# Designing a Nanobody Against a STAS/SEC14 Domain Protein: Worked Problems

The target is a STAS/SEC14 domain-containing protein from Reyranella; the binder is a nanobody. A structure prediction model supplies every structure and every binding outcome below, and no assay has tested any of them.

Target sequence: MLYWIIDSRKRLVTHTAEGELTRGDLTAYFDAVTAADAWSWRKLFDARKARPTMTAEDLMAIGVRIRAQHARGVAGPIAIVLPEVESDTFTRLLGFIAVADRPMRVFKTLDPARQWIETT

Starting nanobody sequence: EVQLVESGGGLVQPGGSLRLSCAASGYTFSINYMGWYRQAPGKGREFVAAIERSGFAMYADSVKGRFTISRDNSKNTVYLQMNSLRAEDTAVYYCAAIILGGIVTKYWGQGTQVTVSS

Predicted starting complex, target first:
């Protein structure tokens, strides 16, 4: 499950993954951010409770979506809080996120991540 | 600190092939991805291909099926085999190393010119 808050006052998108994280979840999130014209905003991704289930094909499609959006307008900075349970699938997702040319930081806990992204 | 040295660029005719190499030195144990970006005159730098330490590879749609990225972990070296080259592939190709630490860090090489022209 992935849920998000698009905060127009802070120009900050917070998204949180709890349990199964799918390609469908990320596609719905990208559609919402696009509809809100918030792709260039700062992003906080809390993945501490995430269990990604995406296949290699799903990850490639997500990568295409990220690159297509970045080509239309530079993606905003992102802070990512790592899953508590290590996952090769999540590490590959990080790789697809990281190929976009934008500021990116990875954190083990939420508080430093929020502090960094809110002062960026 | 990571240093990256590219080689293998040059002038080729359309339909030709080139193989780029990039050797990493310095603090290489922490590198998660190595790959290639390119920049044509008057354009921004665009992603071409990247490969994870495990061998998992990513490609831009424009090069998929024509370019192959590979990695020799024992030499900290990445290779880009470029086949069926087209005029639009003309660019400076930059090697990149991506470290997924607390700060996601990208190191860049100096670039190698690839020119596809008759």
């Amino acid at each position: 499950m992935l849920y998000w808050i698009i905060d127009s006052r802070k120009r900050l998108v917070t998204h949180t993954a709890e349990g199964e994280l799918t390609r469908g979840d990320l596609t719905a999130y990208f559609d919402a951010v696009t509809a809100a014209d918030a792709w260039s905003w700062r992003k906080l991704f809390d993945a501490r409770k995430a269990r990604p289930t995406m296949t290699a094909e799903d990850l490639m499609a997500i990568g295409v979506r990220i690159r297509a959006q970045h080509a239309r307008g530079v993606a905003g900075p992102i802070a990512i809080v790592l899953p508590e349970v290590e996952s090769d699938t999540f590490t590959r997702l990080l790789g697809f996120i990281a190929v976009a040319d934008r500021p990116m930081r990875v954190f083990k806990t939420l508080d430093p991540a929020r502090q960094w992204i809110e002062t960026t | 600190e990571v240093q990256l040295v590219e080689s293998g660029g040059g002038l080729v005719q359309p339909g030709g092939s080139l193989r780029l190499s990039c050797a990493a030195s310095g603090y290489t144990f922490s590198i998660n991805y190595m790959g290639w970006y390119r920049q044509a005159p008057g354009k921004g730098r665009e992603f071409v291909a990247a490969i994870e330490r495990s061998g998992f590879a990513m490609y831009a749609d424009s090069v998929k099926g024509r370019f192959t990225i590979s990695r020799d972990n024992s030499k900290n070296t990445v290779y880009l085999q470029m086949n069926s080259l087209r005029a639009e592939d003309t660019a400076v190709y930059y090697c990149a190393a991506i470290i997924l630490g607390g700060i996601v860090t990208k190191y860049w090489g100096q670039g190698t010119q690839v020119t596809v022209s008759s």

Residues are numbered sequentially along each chain as shown, not by an antibody scheme.

The site combines three kinds of surface on the target. Helices present Ala56, Leu59, Val64, Arg67, Arg92, Gly95 and Phe96, a mostly apolar surface with two positive charges. A strand offers Met104, Arg105 and Val106, and a loop adds Ala100 and Asp101.

In the starting model, the binder's CDR2 covers the helices. Its Glu52 forms a salt bridge with target Arg92, while Phe56 and Met58 lie against target Phe96. CDR1 places Tyr33 on target Gly95. In CDR3, Gly102 and Val104 pair with the target strand through backbone hydrogen bonds, and Lys106 reaches the backbone of target Ala98 and Ala100. This design is the first current lead.

## 1. Met58Lys and Tyr59Asp

Would Met58Lys plus Tyr59Asp, both in CDR2, be a gain or a loss for binding to the target?

A loss, by prediction, so the starting design remains the current lead. There, binder Met58 touches target Gly95 and Phe96, and Tyr59 gives a backbone hydrogen bond to target Arg67. The variant's placement is too uncertain to read new contacts. A charged lysine probably suits the apolar Gly95 and Phe96 surface less well than methionine, but the pair doesn't show which substitution costs more.

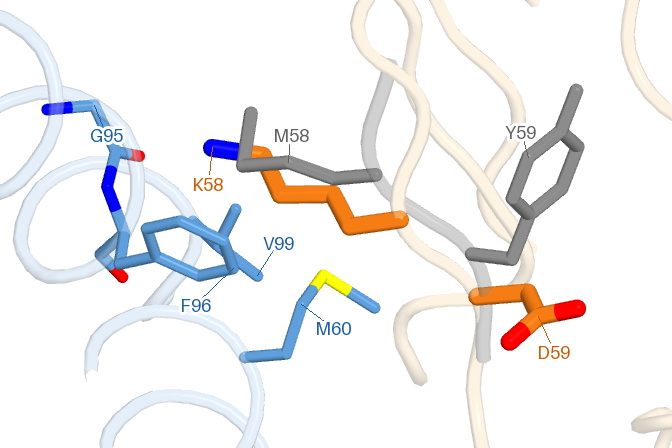
Met58Lys and Tyr59Asp on the binder, old side chains gray and new ones orange, with target residues Met60, Gly95, Phe96 and Val99 in blue. The close-ups each come from a single predicted structure, whose polar contacts are dashed; the text counts only contacts that most of the models share.

## 2. Tyr33Phe

Does Tyr33Phe, in CDR1, hurt the binder's binding?

No, it is predicted to help, and the variant becomes the current lead. Phe33 keeps the old contact with target Gly95, and binder Ser54 now hydrogen-bonds to target Arg92. The tyrosine hydroxyl had no listed partner on the target, so removing it plausibly costs nothing and leaves a less polar ring against the helix.

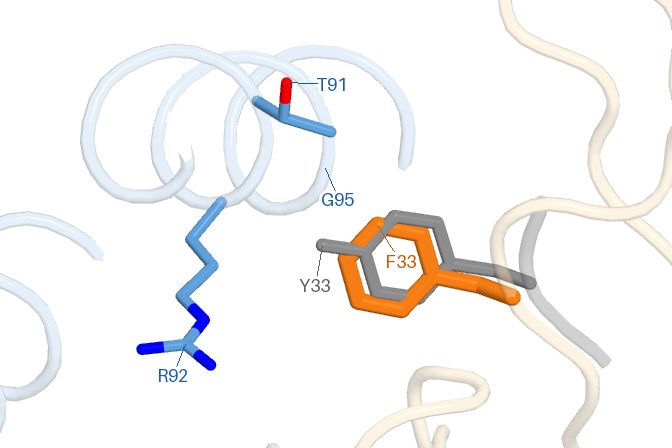
Tyr33Phe on the binder, with target residues Thr91, Arg92 and Gly95.

## 3. Asn32Thr, Phe33Met and Tyr59Lys

Give me a call on Asn32Thr and Phe33Met in CDR1 with Tyr59Lys in CDR2: keep, cut, or indifferent?

Cut; predicted binding worsens, and the Phe33 design stays the current lead. Met33 touches target Gly95, Phe96 and Val99, more than Phe33 did, yet the whole pose shifts. Position 59 loses its backbone hydrogen bond to target Arg67, and binder Phe56 leaves target Arg92. New salt bridges, from binder Arg45 to target Asp101 and binder Arg53 to target Asp88, don't make up the difference. The three substitutions can't be separated.

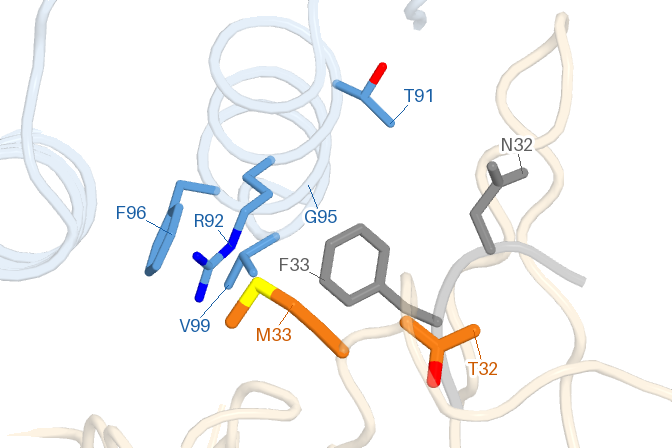
Asn32Thr and Phe33Met on the binder, with target residues Thr91, Arg92, Gly95, Phe96 and Val99.

## 4. Ile98Ser, Gly102Asp and Val104Ile

Would Ile98Ser, Gly102Asp and Val104Ile, all in CDR3, be considered an affinity-maturing change?

No, the set is predicted to erode affinity badly, and the current lead is unchanged. In that lead, binder Gly102 and Val104 pair backbone to backbone with target Val106 and Met104, while Ile98 only just meets target Ala98. The model finds no dependable placement for the variant. Giving Gly102 a charged side chain may disturb the strand pairing, though the other two substitutions could share the blame.

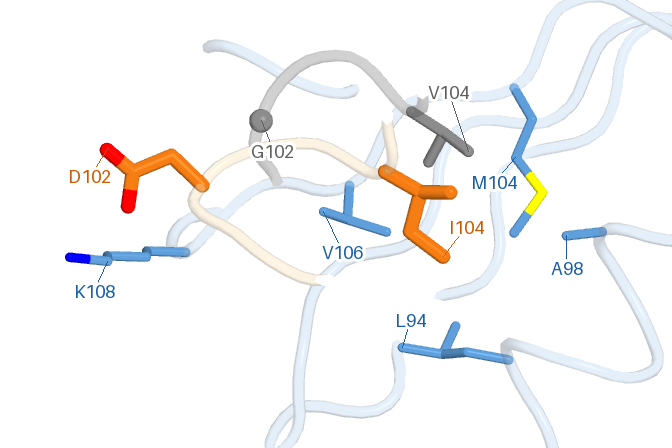
Gly102Asp and Val104Ile on the binder, with target residues Leu94, Ala98, Met104, Val106 and Lys108.

## 5. Phe33Thr and Gly101Trp

I would be grateful to learn whether the variant with Phe33Thr in CDR1 and Gly101Trp in CDR3 is expected to keep, gain or lose binding to the target.

It is likely to lose binding, and by a large margin; the current lead holds. Phe33 sits on target Gly95, and Gly101 makes slight contact with target Val106. Neither new side chain can be placed reliably. Threonine is smaller and more polar than phenylalanine, and tryptophan is far bulkier than glycine, so either could plausibly do harm.

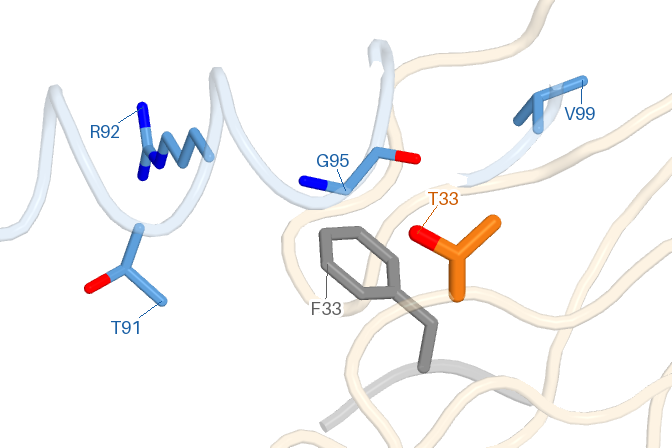
Phe33Thr on the binder, with target residues Thr91, Arg92, Gly95 and Val99.

## 6. Phe56Tyr and Gly102Leu

Would Phe56Tyr in CDR2 plus Gly102Leu in CDR3 be a gain or a loss for binding to the target?

A loss is predicted, and the current lead stays. Phe56 touches target Ala56, Leu59, Met60, Arg92 and Phe96; Tyr56 keeps only Ala56 and Met60. Leu102 loses the backbone hydrogen bond to target Val106. The links from binder Ser54 to target Arg92 and from binder Tyr59 to target Arg67 also go, despite a new salt bridge between binder Arg45 and target Asp101. The added hydroxyl may fit poorly in this apolar setting, but the effects of the two substitutions aren't isolated.

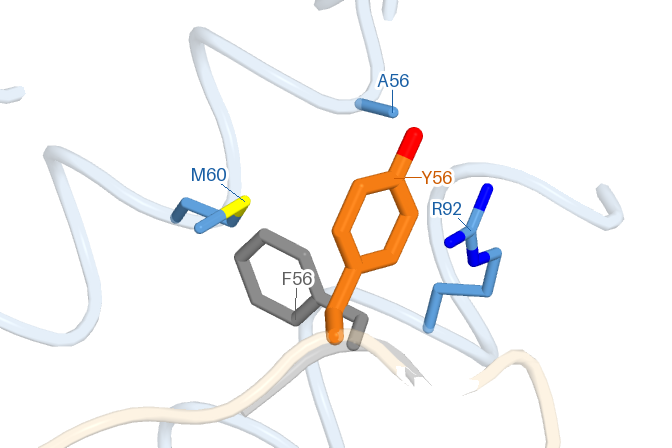
Phe56Tyr, with the old binder laid onto the new pose and target residues Ala56, Met60 and Arg92 shown.

## 7. Asn32Tyr

Does Asn32Tyr, in CDR1, hurt the binder's binding?

Yes, the predicted harm is large, and the current lead is kept. Asn32 makes only a marginal contact with target Thr91, so the lost contact can't explain much. The variant has no trustworthy placement to inspect. Tyrosine is considerably larger than asparagine, and its bulk may be unwelcome here. This substitution was made alone, so the loss belongs to it.

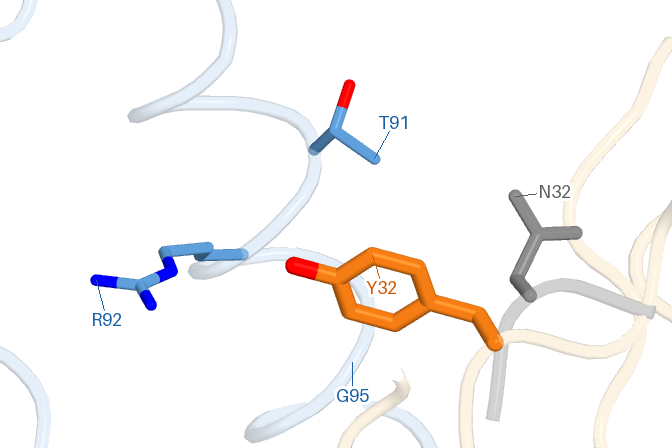
Asn32Tyr on the binder, with target residues Thr91, Arg92 and Gly95.

## 8. Phe33Ile, Glu52Trp and Gly102Thr

Give me a call on Phe33Ile in CDR1, Glu52Trp in CDR2 and Gly102Thr in CDR3: keep, cut, or indifferent?

Cut; binding is predicted to worsen, and the current lead stands. Ile33 still meets target Gly95. Trp52 covers target Arg92, Gly95 and Phe96 but, being uncharged, gives up the salt bridge to Arg92. Thr102 swaps its backbone hydrogen bond with target Val106 for contact with target Lys108. Binder Ser54 also loses target Arg92. Wider contact at position 52 doesn't rescue the set, and no single substitution can be held responsible.

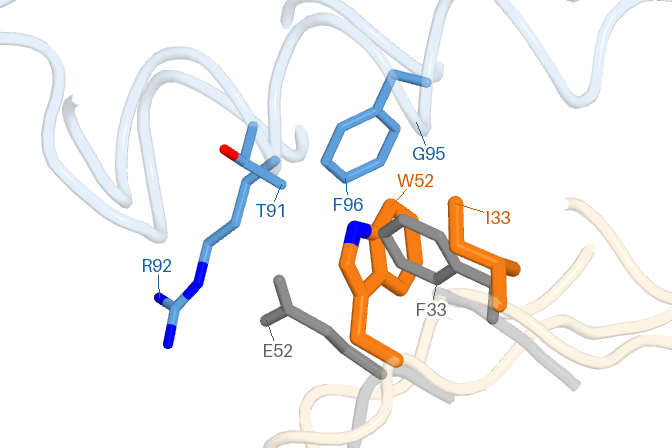
Phe33Ile and Glu52Trp on the binder, with target residues Thr91, Arg92, Gly95 and Phe96.

## 9. Glu52Asp

Would Glu52Asp, in CDR2, be considered an affinity-maturing change?

Yes, it is predicted to mature affinity, and the variant becomes the current lead. The salt bridge with target Arg92 is present before and after, because aspartate keeps the negative charge on a shorter side chain. The contacts therefore show why the substitution is tolerated, but not why it improves on glutamate.

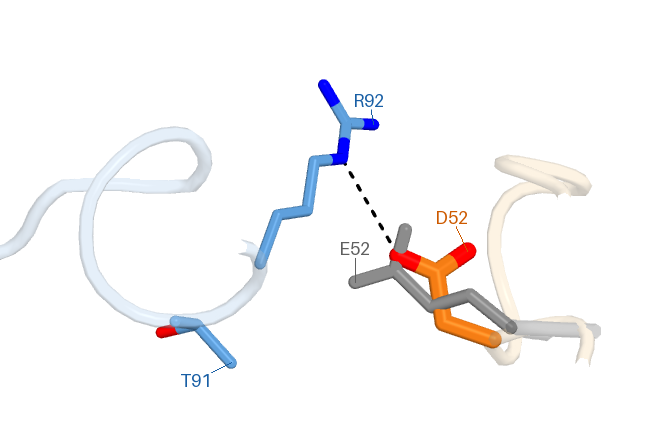
Glu52Asp on the binder, with target residues Thr91 and Arg92.

## 10. Phe56Ile, Met58Tyr and Val104Ile

I would be grateful to learn whether the variant with Phe56Ile and Met58Tyr in CDR2 and Val104Ile in CDR3 is expected to keep, gain or lose binding to the target.

It is likely to lose binding heavily, so the Asp52 design remains the current lead. There, Phe56 touches target Ala56, Leu59, Arg92 and Phe96, Met58 covers Gly95 and Phe96, and Val104 pairs with target Met104. The variant's pose is unresolved. Isoleucine is apolar but lacks an aromatic ring, which may matter beside target Arg92 and Phe96; the other two changes leave that unproven.

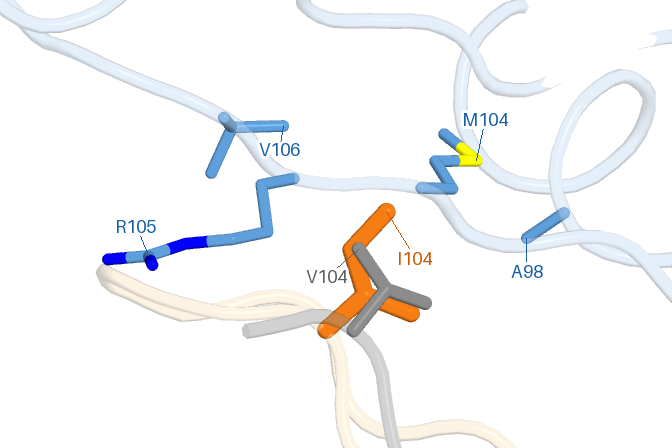
Val104Ile on the binder, with target residues Ala98, Met104, Arg105 and Val106.

## 11. Asp52Asn, Phe56Glu and Met58Leu

Would Asp52Asn, Phe56Glu and Met58Leu, all in CDR2, be a gain or a loss for binding to the target?

A large loss is predicted, and the current lead is retained. Asn52 has no charge with which to maintain the salt bridge to target Arg92, and Glu56 puts a charge where Phe56 had met target Ala56, Leu59 and Phe96. Both are plausible causes. Met58Leu is a milder swap, but its own effect stays hidden, as the model can't place the variant securely.

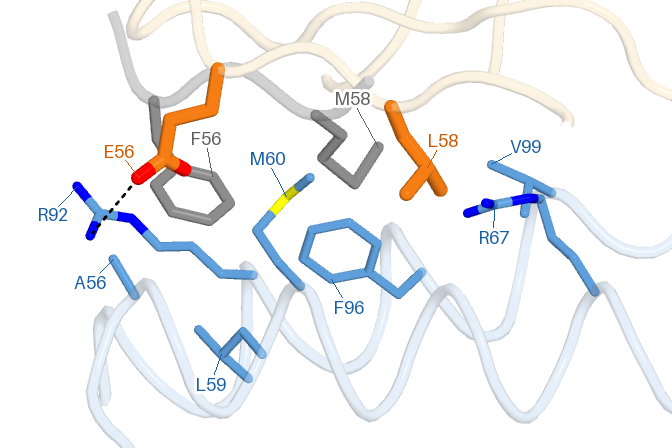
Phe56Glu and Met58Leu on the binder, with target residues Ala56, Leu59, Met60, Arg67, Arg92, Phe96 and Val99.

## 12. Asn32Pro, Met58Tyr and Ile103Thr

Do Asn32Pro in CDR1, Met58Tyr in CDR2 and Ile103Thr in CDR3 hurt the binder's binding?

Yes, the set is predicted to hurt binding severely, and the current lead goes on unchanged. Asn32 lies at the edge of target Thr91, Met58 covers target Gly95 and Phe96, and Ile103 rests on target Arg105. No reliable new pose emerges. Proline restricts the backbone, which may upset CDR1, but the result can't be assigned to one position.

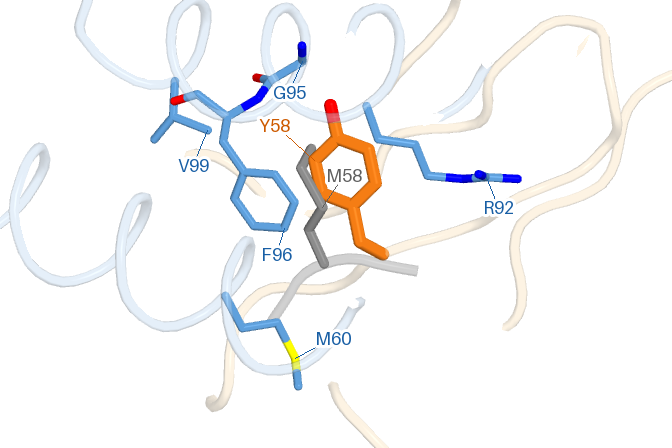
Met58Tyr on the binder, with target residues Met60, Arg92, Gly95, Phe96 and Val99.

## 13. Ser54Glu and Phe56Ile

Give me a call on Ser54Glu and Phe56Ile, both in CDR2: keep, cut, or indifferent?

Cut; predicted binding worsens greatly, and the current lead stays in place. Ser54 hydrogen-bonds to target Arg92, and a negative glutamate might seem well matched to that positive residue. Charge matching evidently isn't enough to save this pair. Losing the aromatic ring of Phe56 may contribute, but the uncertain placement prevents a firmer explanation.

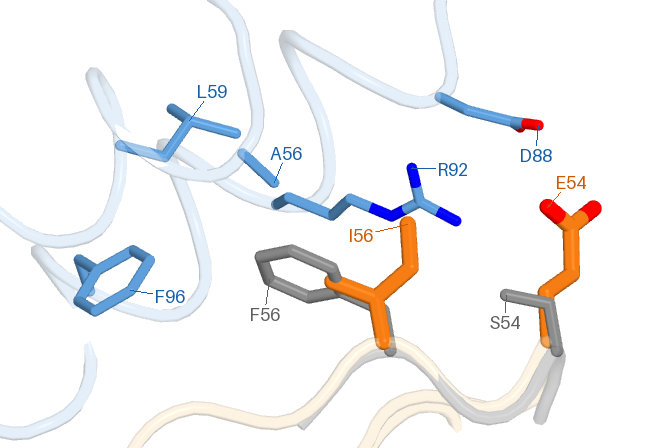
Ser54Glu and Phe56Ile, with the variant laid onto the earlier design's pose and target residues Ala56, Leu59, Asp88, Arg92 and Phe96 shown.

## 14. Gly101Ser and Ile103Val

Would Gly101Ser plus Ile103Val, both in CDR3, be considered an affinity-maturing change?

Yes, the pair is predicted to mature affinity by a large step, and it becomes the current lead. Locally little moves: Ser101 still skims target Val106, and Val103 still rests on target Arg105. Elsewhere, binder Asp61 gains a salt bridge with target Arg67. That opposite-charge contact may help, but the contacts don't fully explain so large a gain, nor divide it between the two substitutions.

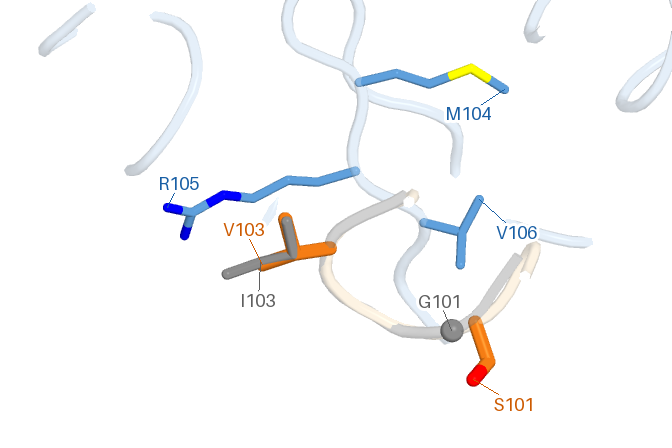
Gly101Ser and Ile103Val on the binder, with target residues Met104, Arg105 and Val106.

## 15. Asp52Glu and Val103Asp

I would be grateful to learn whether the variant with Asp52Glu in CDR2 and Val103Asp in CDR3 is expected to keep, gain or lose binding to the target.

It is likely to lose binding, so the Ser101 and Val103 design remains the current lead. Glu52 keeps the salt bridge with target Arg92, and Asp103 still touches target Arg105. The listed contacts therefore don't explain the drop. Restoring Glu52 reverses a substitution that helped when made alone, which may account for part of it.

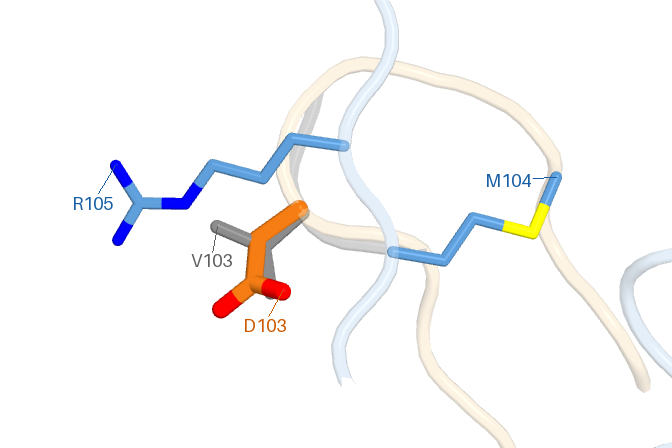
Val103Asp on the binder, with target residues Met104 and Arg105.

## 16. Met34Ile, Tyr59Phe and Ile99Arg

Would Met34Ile in CDR1, Tyr59Phe in CDR2 and Ile99Arg in CDR3 be a gain or a loss for binding to the target?

A gain is predicted, and the variant becomes the current lead. Positions 34 and 99 have no lasting contact with the target before or after. Phe59 keeps the hydrogen bond to target Arg67, as expected when the binder's backbone makes it. Binder Leu100 also gains contact with target Gly95. How the three substitutions share the benefit is unknown.

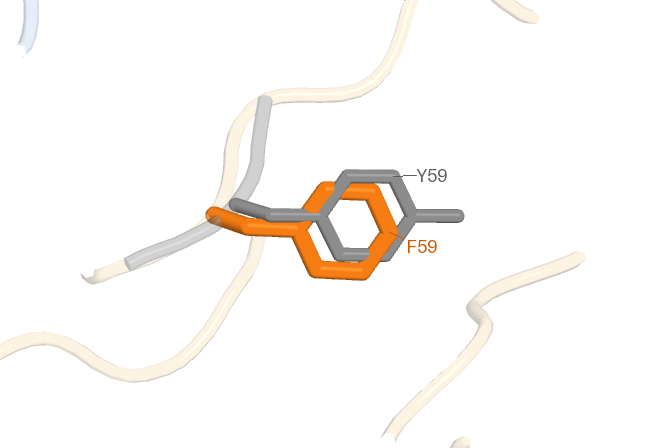
Tyr59Phe on the binder, with no target residue close enough to be drawn.

## 17. Lys106Leu

Does Lys106Leu, in CDR3, hurt the binder's binding?

Yes, it is predicted to hurt binding, and the current lead is unchanged. The Lys106 side chain hydrogen-bonds to the backbone of target Ala98 and Ala100, lies against Val99 and forms a salt bridge with Asp101. Leu106 keeps only a faint contact with Ala98. Leucine has no charge to offer Asp101, a likely reason for the loss, and here one substitution acts alone.

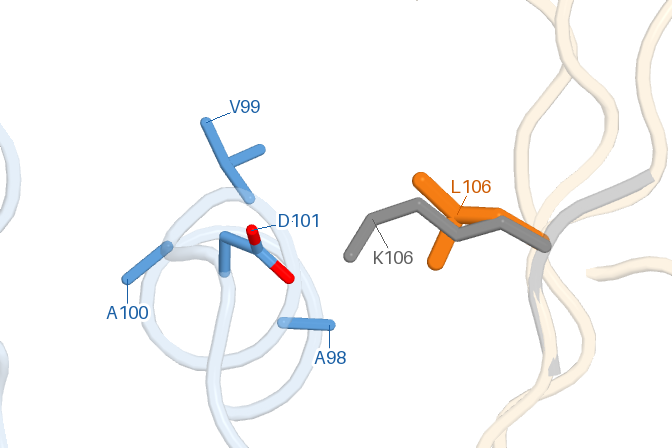
Lys106Leu on the binder, with target residues Ala98, Val99, Ala100 and Asp101.

## 18. Phe33Asp, Asp52Tyr and Val104Met

Give me a call on Phe33Asp in CDR1, Asp52Tyr in CDR2 and Val104Met in CDR3: keep, cut, or indifferent?

Cut; binding is predicted to worsen greatly, and the current lead survives. Phe33 touches target Arg92 and Gly95, Asp52 holds the Arg92 salt bridge, and Val104 pairs with target Met104. The variant's pose can't be trusted. Tyr52 lacks the negative charge needed for that salt bridge, a plausible contributor among three changes.

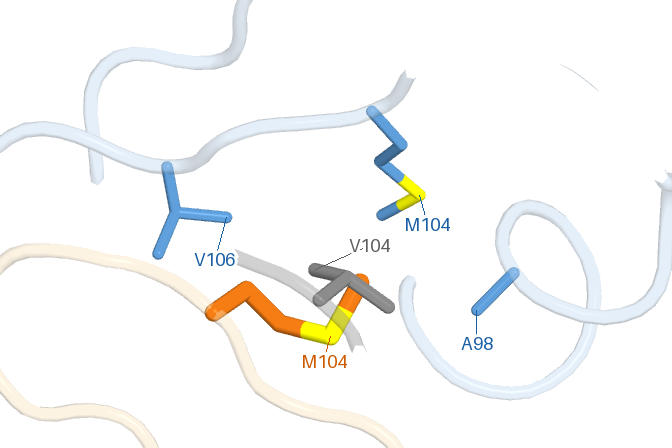
Val104Met on the binder, with target residues Ala98, Met104 and Val106.

## 19. Phe56Lys

Would Phe56Lys, in CDR2, be considered an affinity-maturing change?

No, it is predicted to erode affinity severely, so the current lead is kept. Phe56 contacts target Ala56, Leu59, Arg92 and Phe96, but Lys56 retains only Arg92. Binder Tyr37 also loses its hydrogen bond to the backbone of target Val99. Lysine brings a positive charge to a site made of apolar residues and a positive arginine, which probably explains much of the damage.

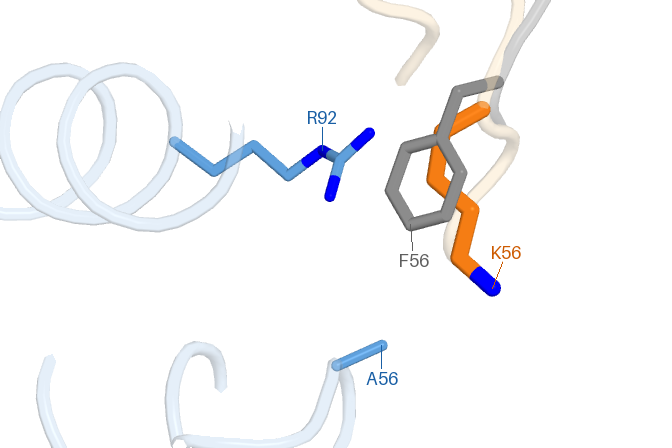
Phe56Lys, with the old binder laid onto the new pose and target residues Ala56 and Arg92 shown.

## The final design

The best design overall is the variant from problem 16, predicted to bind far better than the starting nanobody. It carries Tyr33Phe, Met34Ile, Glu52Asp, Tyr59Phe, Ile99Arg, Gly101Ser and Ile103Val.

Final nanobody sequence: EVQLVESGGGLVQPGGSLRLSCAASGYTFSINFIGWYRQAPGKGREFVAAIDRSGFAMFADSVKGRFTISRDNSKNTVYLQMNSLRAEDTAVYYCAAIRLSGVVTKYWGQGTQVTVSS

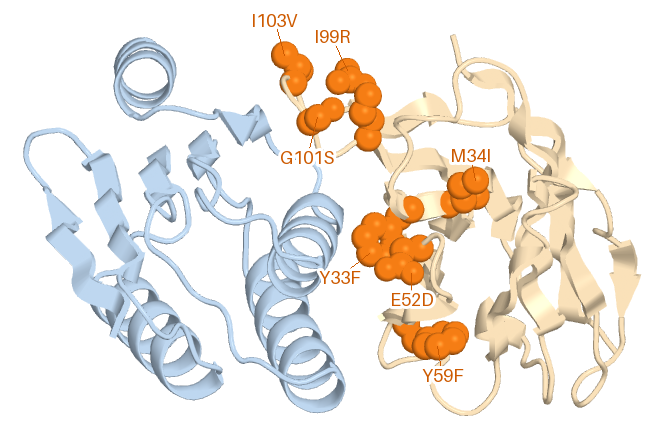
The whole final complex, with the target pale blue, the binder pale orange and the side chains that differ from the start as orange spheres.

## What this target wants from a binder

The predictions favor an aromatic, apolar anchor at binder position 56, set among target Ala56, Leu59, Arg92 and Phe96. Lysine alone fails badly there; tyrosine, isoleucine and glutamate appear only in losing combinations. Position 33 favors phenylalanine over tyrosine, while methionine, isoleucine, threonine and aspartate all sit in losing sets. Met58 is best left alone: lysine, tyrosine and leucine each come with a loss, though never singly.

Target Arg92 calls for a negative charge at position 52, with aspartate preferred to glutamate. The uncharged replacements all lose, in company with other changes. More negative charge isn't automatically better, as the set containing Ser54Glu warns. At the far end of the site, Lys106 answers target Asp101 and the nearby backbone, and replacing it with leucine is costly by itself.

Along the target strand, the predictions favor keeping Gly102 and Val104, whose backbones pair with target Val106 and Met104. Every set that changes either one loses, but none isolates the cause. Serine at 101 and valine at 103 arrive together in a strong gain; tryptophan at 101, and threonine or aspartate at 103, belong to losing sets.

Position 59 works through its backbone, and phenylalanine is accepted there, whereas lysine and aspartate accompany losses. Asp61 is worth keeping for its contact with target Arg67. Finally, a position with little contact isn't necessarily free to change: Asn32 hardly meets the target, yet tyrosine there is predicted to be very damaging.